# Reading a nanobody interface through its mutations

The target is a transmembrane secretion effector from Bacillaceae, or possibly one domain of it.

Target sequence: MTQALDVFIEYKIHEKYVKPYEESMKKIKERVQEVGASDFEWYEAADQPNLYVEMFKVKDYAAYEKIKSLRQDESESLTKDFAAYVAGGSSKVHCWAFKRKMI

Starting nanobody: EVKLVESGGGLVQPGGSLRLSCAASGFISGLNLMGWYRQTPGKQRDLVADIFESGTTVYGDSVKGRFTISRDNTKNTVYLQMNSLKPEDTAVYYCAAFRPGRAADTYWGQGTQVTVSS

The predicted pose of the binder on its target:
Amino acid sequence: MTQALDVFIEYKIHEKYVKPYEESMKKIKERVQEVGASDFEWYEAADQPNLYVEMFKVKDYAAYEKIKSLRQDESESLTKDFAAYVAGGSSKVHCWAFKRKMI
Amino acid sequence: EVKLVESGGGLVQPGGSLRLSCAASGFISGLNLMGWYRQTPGKQRDLVADIFESGTTVYGDSVKGRFTISRDNTKNTVYLQMNSLKPEDTAVYYCAAFRPGRAADTYWGQGTQVTVSS
């Protein structure tokens, strides 16, 4: 049985790279949508400087794994720049996929 | 495992120019960010300029419009063209390189002195 998933990606951006990071977000959104993301939303934390969250839906776990791999593939030019913006590098890009529960 | 060698520092009059070079050698795969930082005694190292493998650049506010960073990936070398130099640009200039993989690495050169004085 295949269930849609809510994906969260969380990271902090070096203060000096916030501007180029934010300028790159349109391309990042387009790239993840090409491999299965929908309903893309982008947030800056209200109470922690330079903490960002991306949220979107994927149709199944395989799509999530593809996107997670894409975000960790340092050989892609867009991903290389992104990892260099992140405080602590790729290891500090936290990815989670959740099954929606009903109350 | 990565060696960074700076050159091009020296004494120059106000209004003058210098060109710094930094050559990277050793295990250089994945060094996608290189740049220049500067330090005066008693202060932290400040960003002068960064250049990403993509060609994206970031400059410190006090050097925008006067300094230009460039990169020759075939020589694994980064350059800093410093124009319209001011006494406040006097510092030790350090080359830096960063590999942002799973185990992020930062490498520093030993620094080159730039002195702007009449």

The target's site combines helical residues, including Lys16, Tyr17, Pro20, Lys80, Asp81 and Ala84, with loop residues such as His14, Val86, Gly88, Gly89 and Ser90. All structures and binding effects here come from computation, not measurement. Each step mutates the incumbent, the best nanobody so far, and is judged against it.

## Step 1: Phe52Leu, Ser54His, Pro100Ala

What happens when Phe52Leu and Ser54His in CDR2 join Pro100Ala in CDR3?

Prediction: The trio ranks worse. Neither it nor the starting design is placed reliably on the target, so contacts cannot say why. The start remains the incumbent.

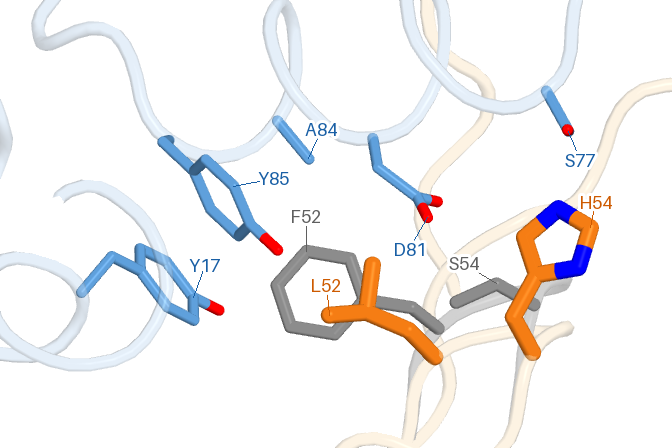
Phe52Leu and Ser54His, with old side chains gray, new ones orange, and target Tyr17, Asp81 and Tyr85 blue. In every panel, a dashed line is a polar contact in that particular model; the text follows the consensus of the predictions, so the two can differ.

## Step 2: Gly101Arg

How does CDR3 respond when Gly101Arg trades flexibility for a long, positive side chain?

Prediction: The mutant comes out behind and is dropped. Its binding position remains uncertain.

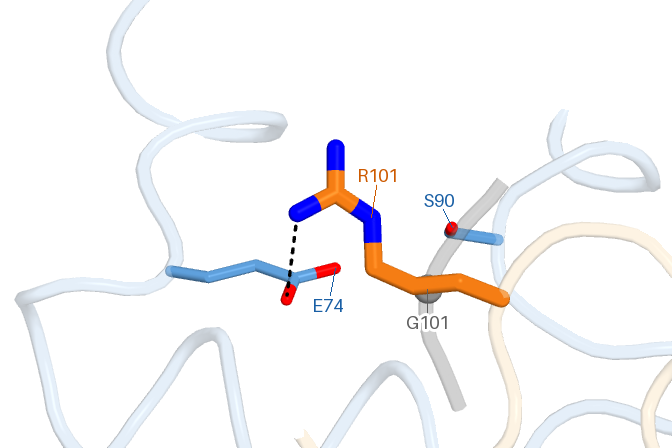
Gly101Arg with target Glu74 and Ser90.

## Step 3: Asn32Arg, Pro100Leu, Gly101Tyr

What comes of enlarging side chains with Asn32Arg in CDR1 and Pro100Leu and Gly101Tyr in CDR3?

Prediction: The combination ranks worse and is discarded, leaving no dependable interface to interpret.

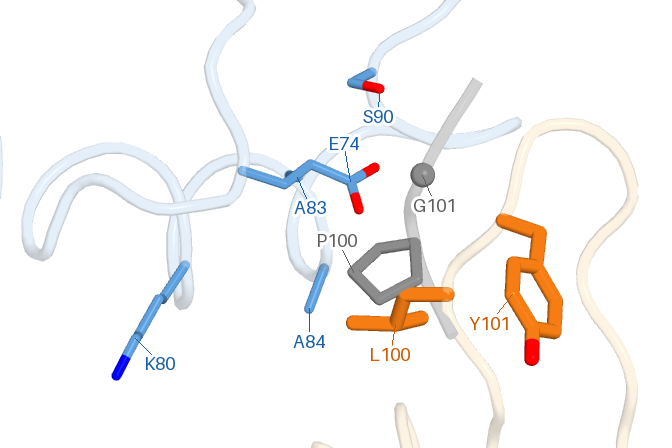
Pro100Leu and Gly101Tyr with target Glu74, Ala84 and Ser90.

## Step 4: Thr56Met

Does CDR2 suit the longer, more hydrophobic side chain of Thr56Met?

Prediction: Methionine is predicted to be damaging, so threonine stays. The docking is too doubtful to supply a reason.

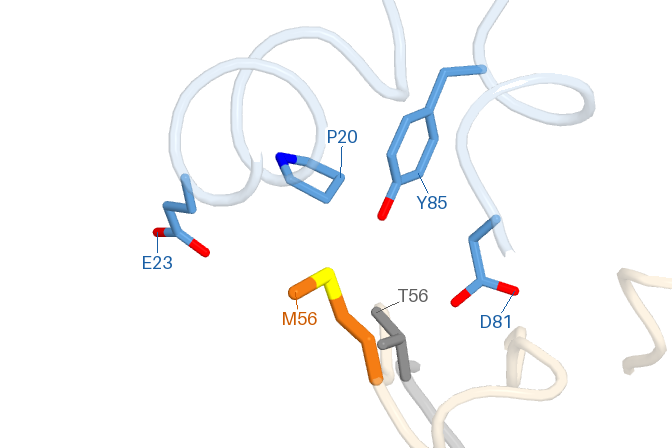
Thr56Met with target Pro20, Asp81 and Tyr85.

## Step 5: Arg102Leu

What if Arg102Leu removes a positive charge from CDR3?

Prediction: Leucine ranks worse and is set aside. The nanobody still lacks a settled orientation.

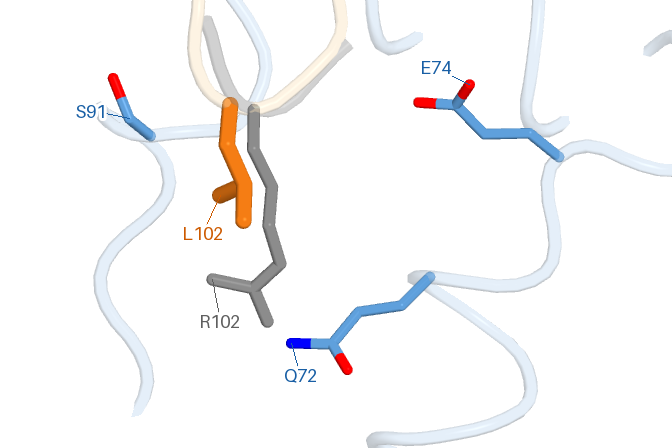
Arg102Leu with target Gln72, Glu74 and Ser91.

## Step 6: Arg102Pro, Ala104Lys

How does CDR3 fare when Arg102Pro and Ala104Lys stiffen it and relocate that charge?

Prediction: The pair comes out behind, again without trustworthy contacts, and the starting design stands.

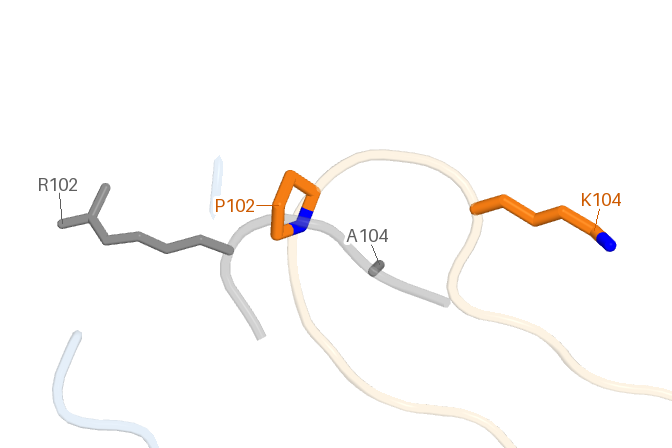
Arg102Pro and Ala104Lys, with the old binder overlaid on the new pose and no target residue near enough to draw.

## Step 7: Ala103Gly

What does removing a methyl group from CDR3 with Ala103Gly do?

Prediction: This design ranks better and becomes the incumbent. The complex can now be interpreted, although binder Gly103 makes no lasting target contact. Glycine's backbone freedom may let neighboring residues settle against the site.

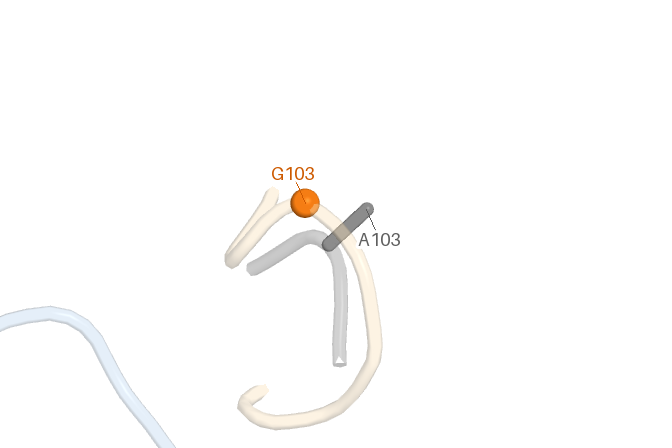
Ala103Gly, with no target residue within drawing range.

## Step 8: Ala104Asp

Next door in CDR3, how is the negative charge of Ala104Asp received?

Prediction: It ranks worse, so alanine stays. Alanine rests against target Gly88, whereas aspartate meets target Gly89 and hydrogen-bonds to Ser90. Meanwhile, binder Asn32 and Glu53 lose contacts with target Lys80, and binder Pro100 leaves target Ala84. Those losses may outweigh the new bonds.

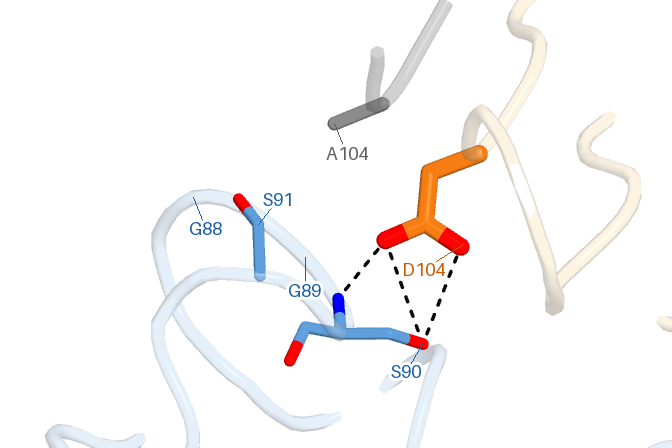
Ala104Asp with target Gly88, Gly89 and Ser90.

## Step 9: Leu33Val, Phe52Leu, Thr56Val

What follows from Leu33Val in CDR1 with Phe52Leu and Thr56Val in CDR2?

Prediction: The design comes out ahead, and all three mutations carry forward. Binder Val33 only grazes target Tyr17, where leucine packed. Binder Leu52 keeps phenylalanine's contacts with target Tyr17, Asp81 and Ala84 but loses Tyr85. Binder Val56 sits against target Pro20, a nonpolar ring that threonine only brushed.

Elsewhere, binder Val58 also reaches that proline, and binder Asp50 gains a salt bridge to target Lys16, though some contacts with target Glu74, Lys80 and Ala84 disappear. Compact hydrophobic side chains may seat CDR2 better, but no single mutation can take the credit.

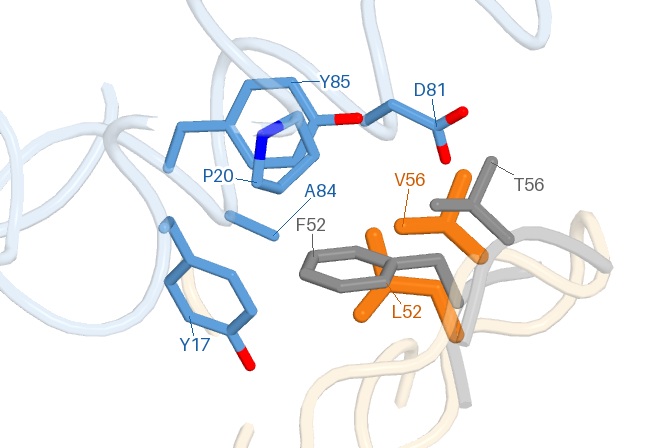
Phe52Leu and Thr56Val with target Tyr17, Pro20 and Ala84.

## Step 10: Asp50Asn, Pro100Arg

What if Asp50Asn neutralizes a CDR2 charge while Pro100Arg adds one to CDR3?

Prediction: The pair ranks far worse and is rejected. In the incumbent, Asp50 pairs with target Lys16 and hydrogen-bonds to Tyr17, while binder Pro100 lies against target Ala83 and Ala84 and shares a backbone hydrogen bond with Ser90. The mutant has no reliable placement at all. Losing either anchor could be responsible.

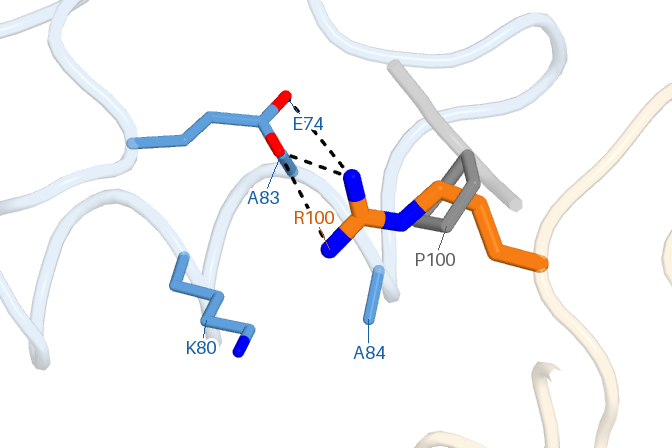
Pro100Arg with target Glu74, Ala83 and Ala84.

## Step 11: Phe98Arg, Ala104Asp

How do the opposite charges of Phe98Arg and Ala104Asp fare together in CDR3?

Prediction: They are predicted to be advantageous, and both enter the incumbent. Binder Asp104 packs against target Gly88 and Gly89, where alanine only skimmed Gly88. Binder Arg98 replaces a phenylalanine with no stable contact but sits near the like charge of target Lys16, which hardly explains a gain. Binder Val58 shifts from target Pro20 to Lys16.

Ala104Asp alone ranks worse in step 8, so either its value depends on its surroundings or arginine offsets its cost.

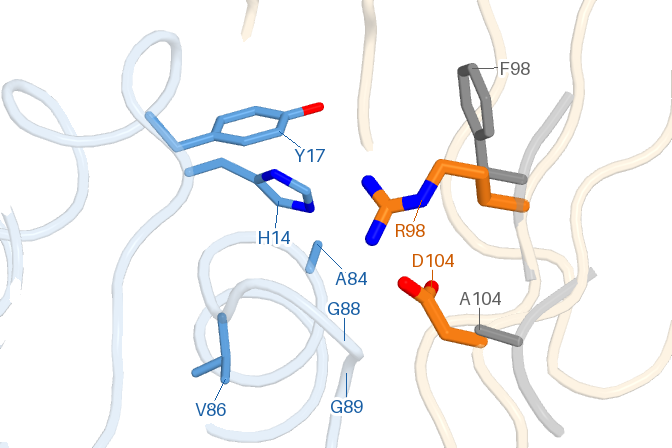
Phe98Arg and Ala104Asp with target His14, Val86, Gly88 and Gly89.

## Step 12: Thr57Ala

Does trimming a CDR2 side chain with Thr57Ala matter?

Prediction: It is predicted to be tolerated, ranking about level, and the incumbent keeps threonine. Neither residue consistently touches the target. A new hydrogen bond from binder Asp104 to the target's Gly89 backbone brings no evident advantage.

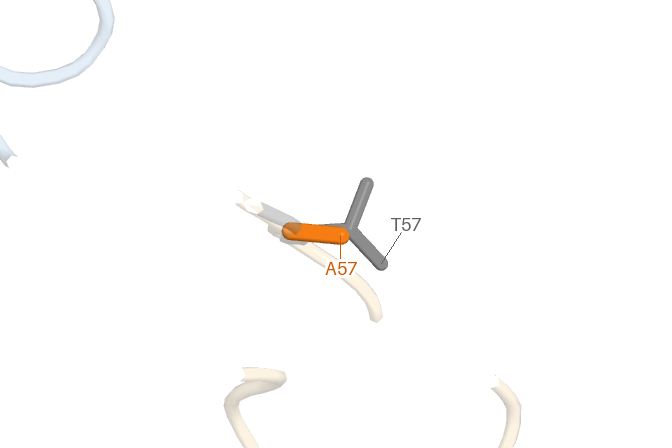
Thr57Ala, with no target residue close enough to show.

## Step 13: Asn32Trp

What does the large aromatic ring of Asn32Trp do in CDR1?

Prediction: Tryptophan comes out behind and is not kept. It packs against target Lys80, replacing asparagine's hydrogen bond to that residue's backbone. Binder Asp50 and Asp104 lose packing on target Tyr17 and Gly89 respectively, and binder Pro100 loses its bond to target Ser90. The bulk may nudge the other loops out of place.

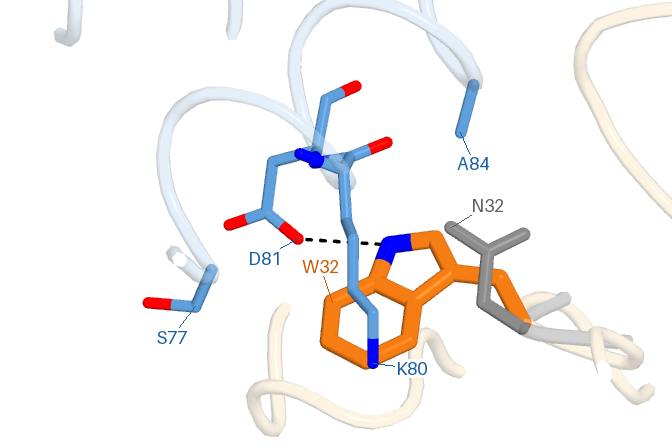
Asn32Trp with target Ser77, Lys80 and Asp81.

## Step 14: Ser29Glu, Asn32Val

What about the CDR1 pairing of Ser29Glu and Asn32Val?

Prediction: It ranks better and takes over as incumbent. Binder position 29 has no persistent contact before or after. Valine, like tryptophan, trades the backbone bond for packing on target Lys80, but now binder Leu52 reaches target Tyr85, and binder Arg98 meets target Ala84 and bonds to the Val86 backbone. A small hydrophobic group plausibly suits lysine's hydrocarbon stem, though the glutamate may also contribute.

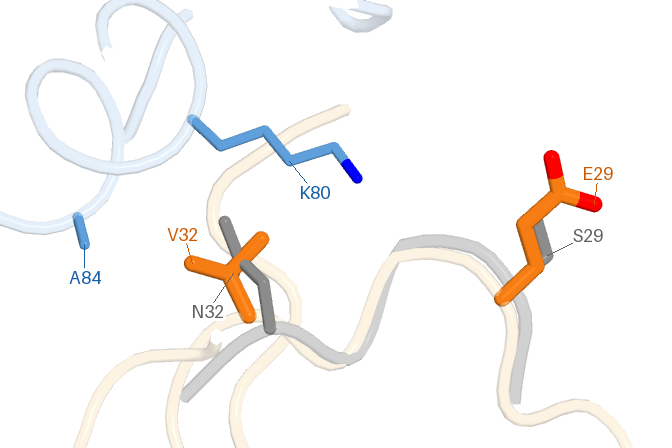
Asn32Val and Ser29Glu with target Lys80 and Ala84.

## Step 15: Ser54Ala, Pro100Thr

What happens when Ser54Ala removes a hydroxyl from CDR2 and Pro100Thr adds one to CDR3?

Prediction: The design comes out far behind and is discarded. Alanine cannot make serine's hydrogen bond to target Asp81. Threonine retains proline's packing on target Ala83 and Ala84 and bonds to Glu74, but loses the backbone link to Ser90. Binder Arg98 and Asp104 also lose bonds to the target backbone. Proline's rigidity may organize CDR3, but its effect cannot be separated from serine's.

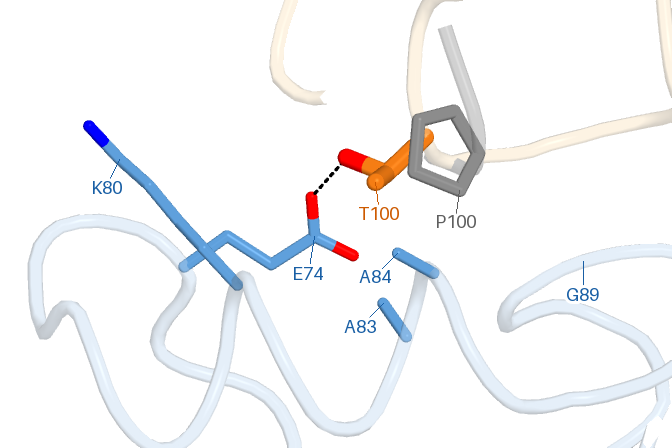
Pro100Thr with target Glu74, Ala83 and Ala84.

## Step 16: Arg98Ser

How does shortening a CDR3 side chain with Arg98Ser turn out?

Prediction: It is predicted to be damaging, so arginine stays. In the incumbent, arginine hydrogen-bonds to target His14 and the backbones of Ala84 and Val86, and leans on Ala84. Serine holds none of these contacts, probably because it is too short. Binder Val58 regains target Pro20, but binder Leu52, Pro100 and Asp104 all shed contacts.

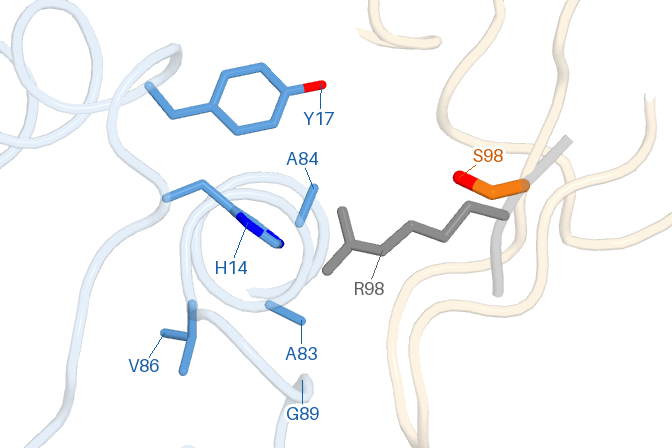
Arg98Ser with target His14, Ala84 and Val86.

## Step 17: Val32Thr, Arg98Met

What if Val32Thr makes CDR1 more polar while Arg98Met gives CDR3 a long, neutral side chain?

Prediction: The pair ranks far worse, and the incumbent stands. Threonine loses valine's contact with target Lys80. Methionine lacks arginine's hydrogen-bond donors and merely brushes target Lys16. Binder Pro100 and Asp104 lose bonds to the target backbone too. Length alone seems insufficient at position 98, although either mutation could drive the decline.

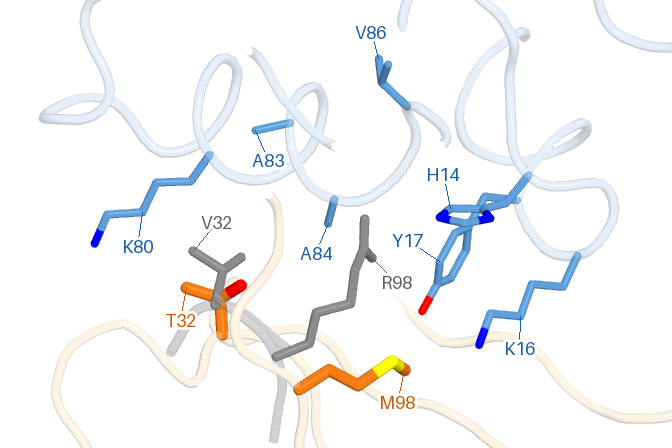
Arg98Met and Val32Thr with target His14, Lys16 and Lys80.

## What this target wants from a binder

The best design overall comes from step 14 and ranks far better than the start, with a confidently predicted interface. It carries Ser29Glu, Asn32Val, Leu33Val, Phe52Leu, Thr56Val, Phe98Arg, Ala103Gly and Ala104Asp.

Final nanobody: EVKLVESGGGLVQPGGSLRLSCAASGFIEGLVVMGWYRQTPGKQRDLVADILESGVTVYGDSVKGRFTISRDNTKNTVYLQMNSLKPEDTAVYYCAARRPGRGDDTYWGQGTQVTVSS

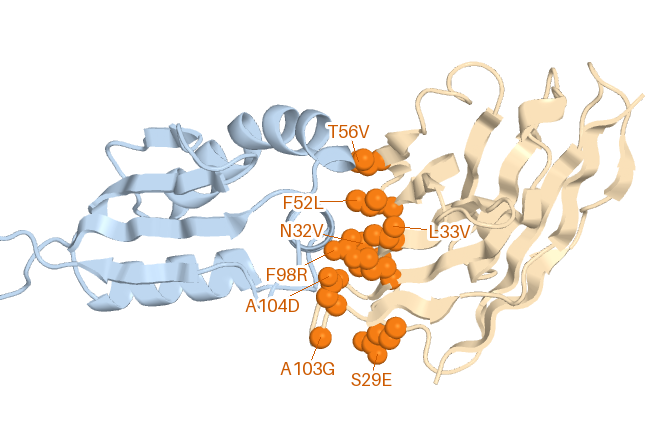
The final complex, with the target pale blue, the binder pale orange and side chains that differ from the start as orange spheres.

Along the target's helices, the predictions favor compact hydrophobic residues: binder Val32 on target Lys80, Leu52 on target Tyr17, Ala84 and Tyr85, Val56 on target Pro20, and Val58 on target Lys16 and Tyr17. Polar partners accompany them. Binder Asp50 and Glu53 form salt bridges with target Lys16 and Lys80 respectively, and binder Ser54 bonds to target Asp81. Framework Tyr37 and Leu47 also engage target Lys16.

In CDR3, the predictions favor arginine at 98 to reach target His14 and nearby backbone, proline at 100 against target Ala83 and Ala84, and glycine at 103, probably for loop shape. Aspartate at 104 bonds to the target's Gly88 and Gly89 backbone, but comes out ahead only when introduced with Arg98.

The predictions disfavor tryptophan at binder position 32, serine at 98, and the tested combinations that remove Asp50, Ser54, Arg98 or Pro100. They also caution against gaining a local contact at the expense of contacts across the rest of the interface.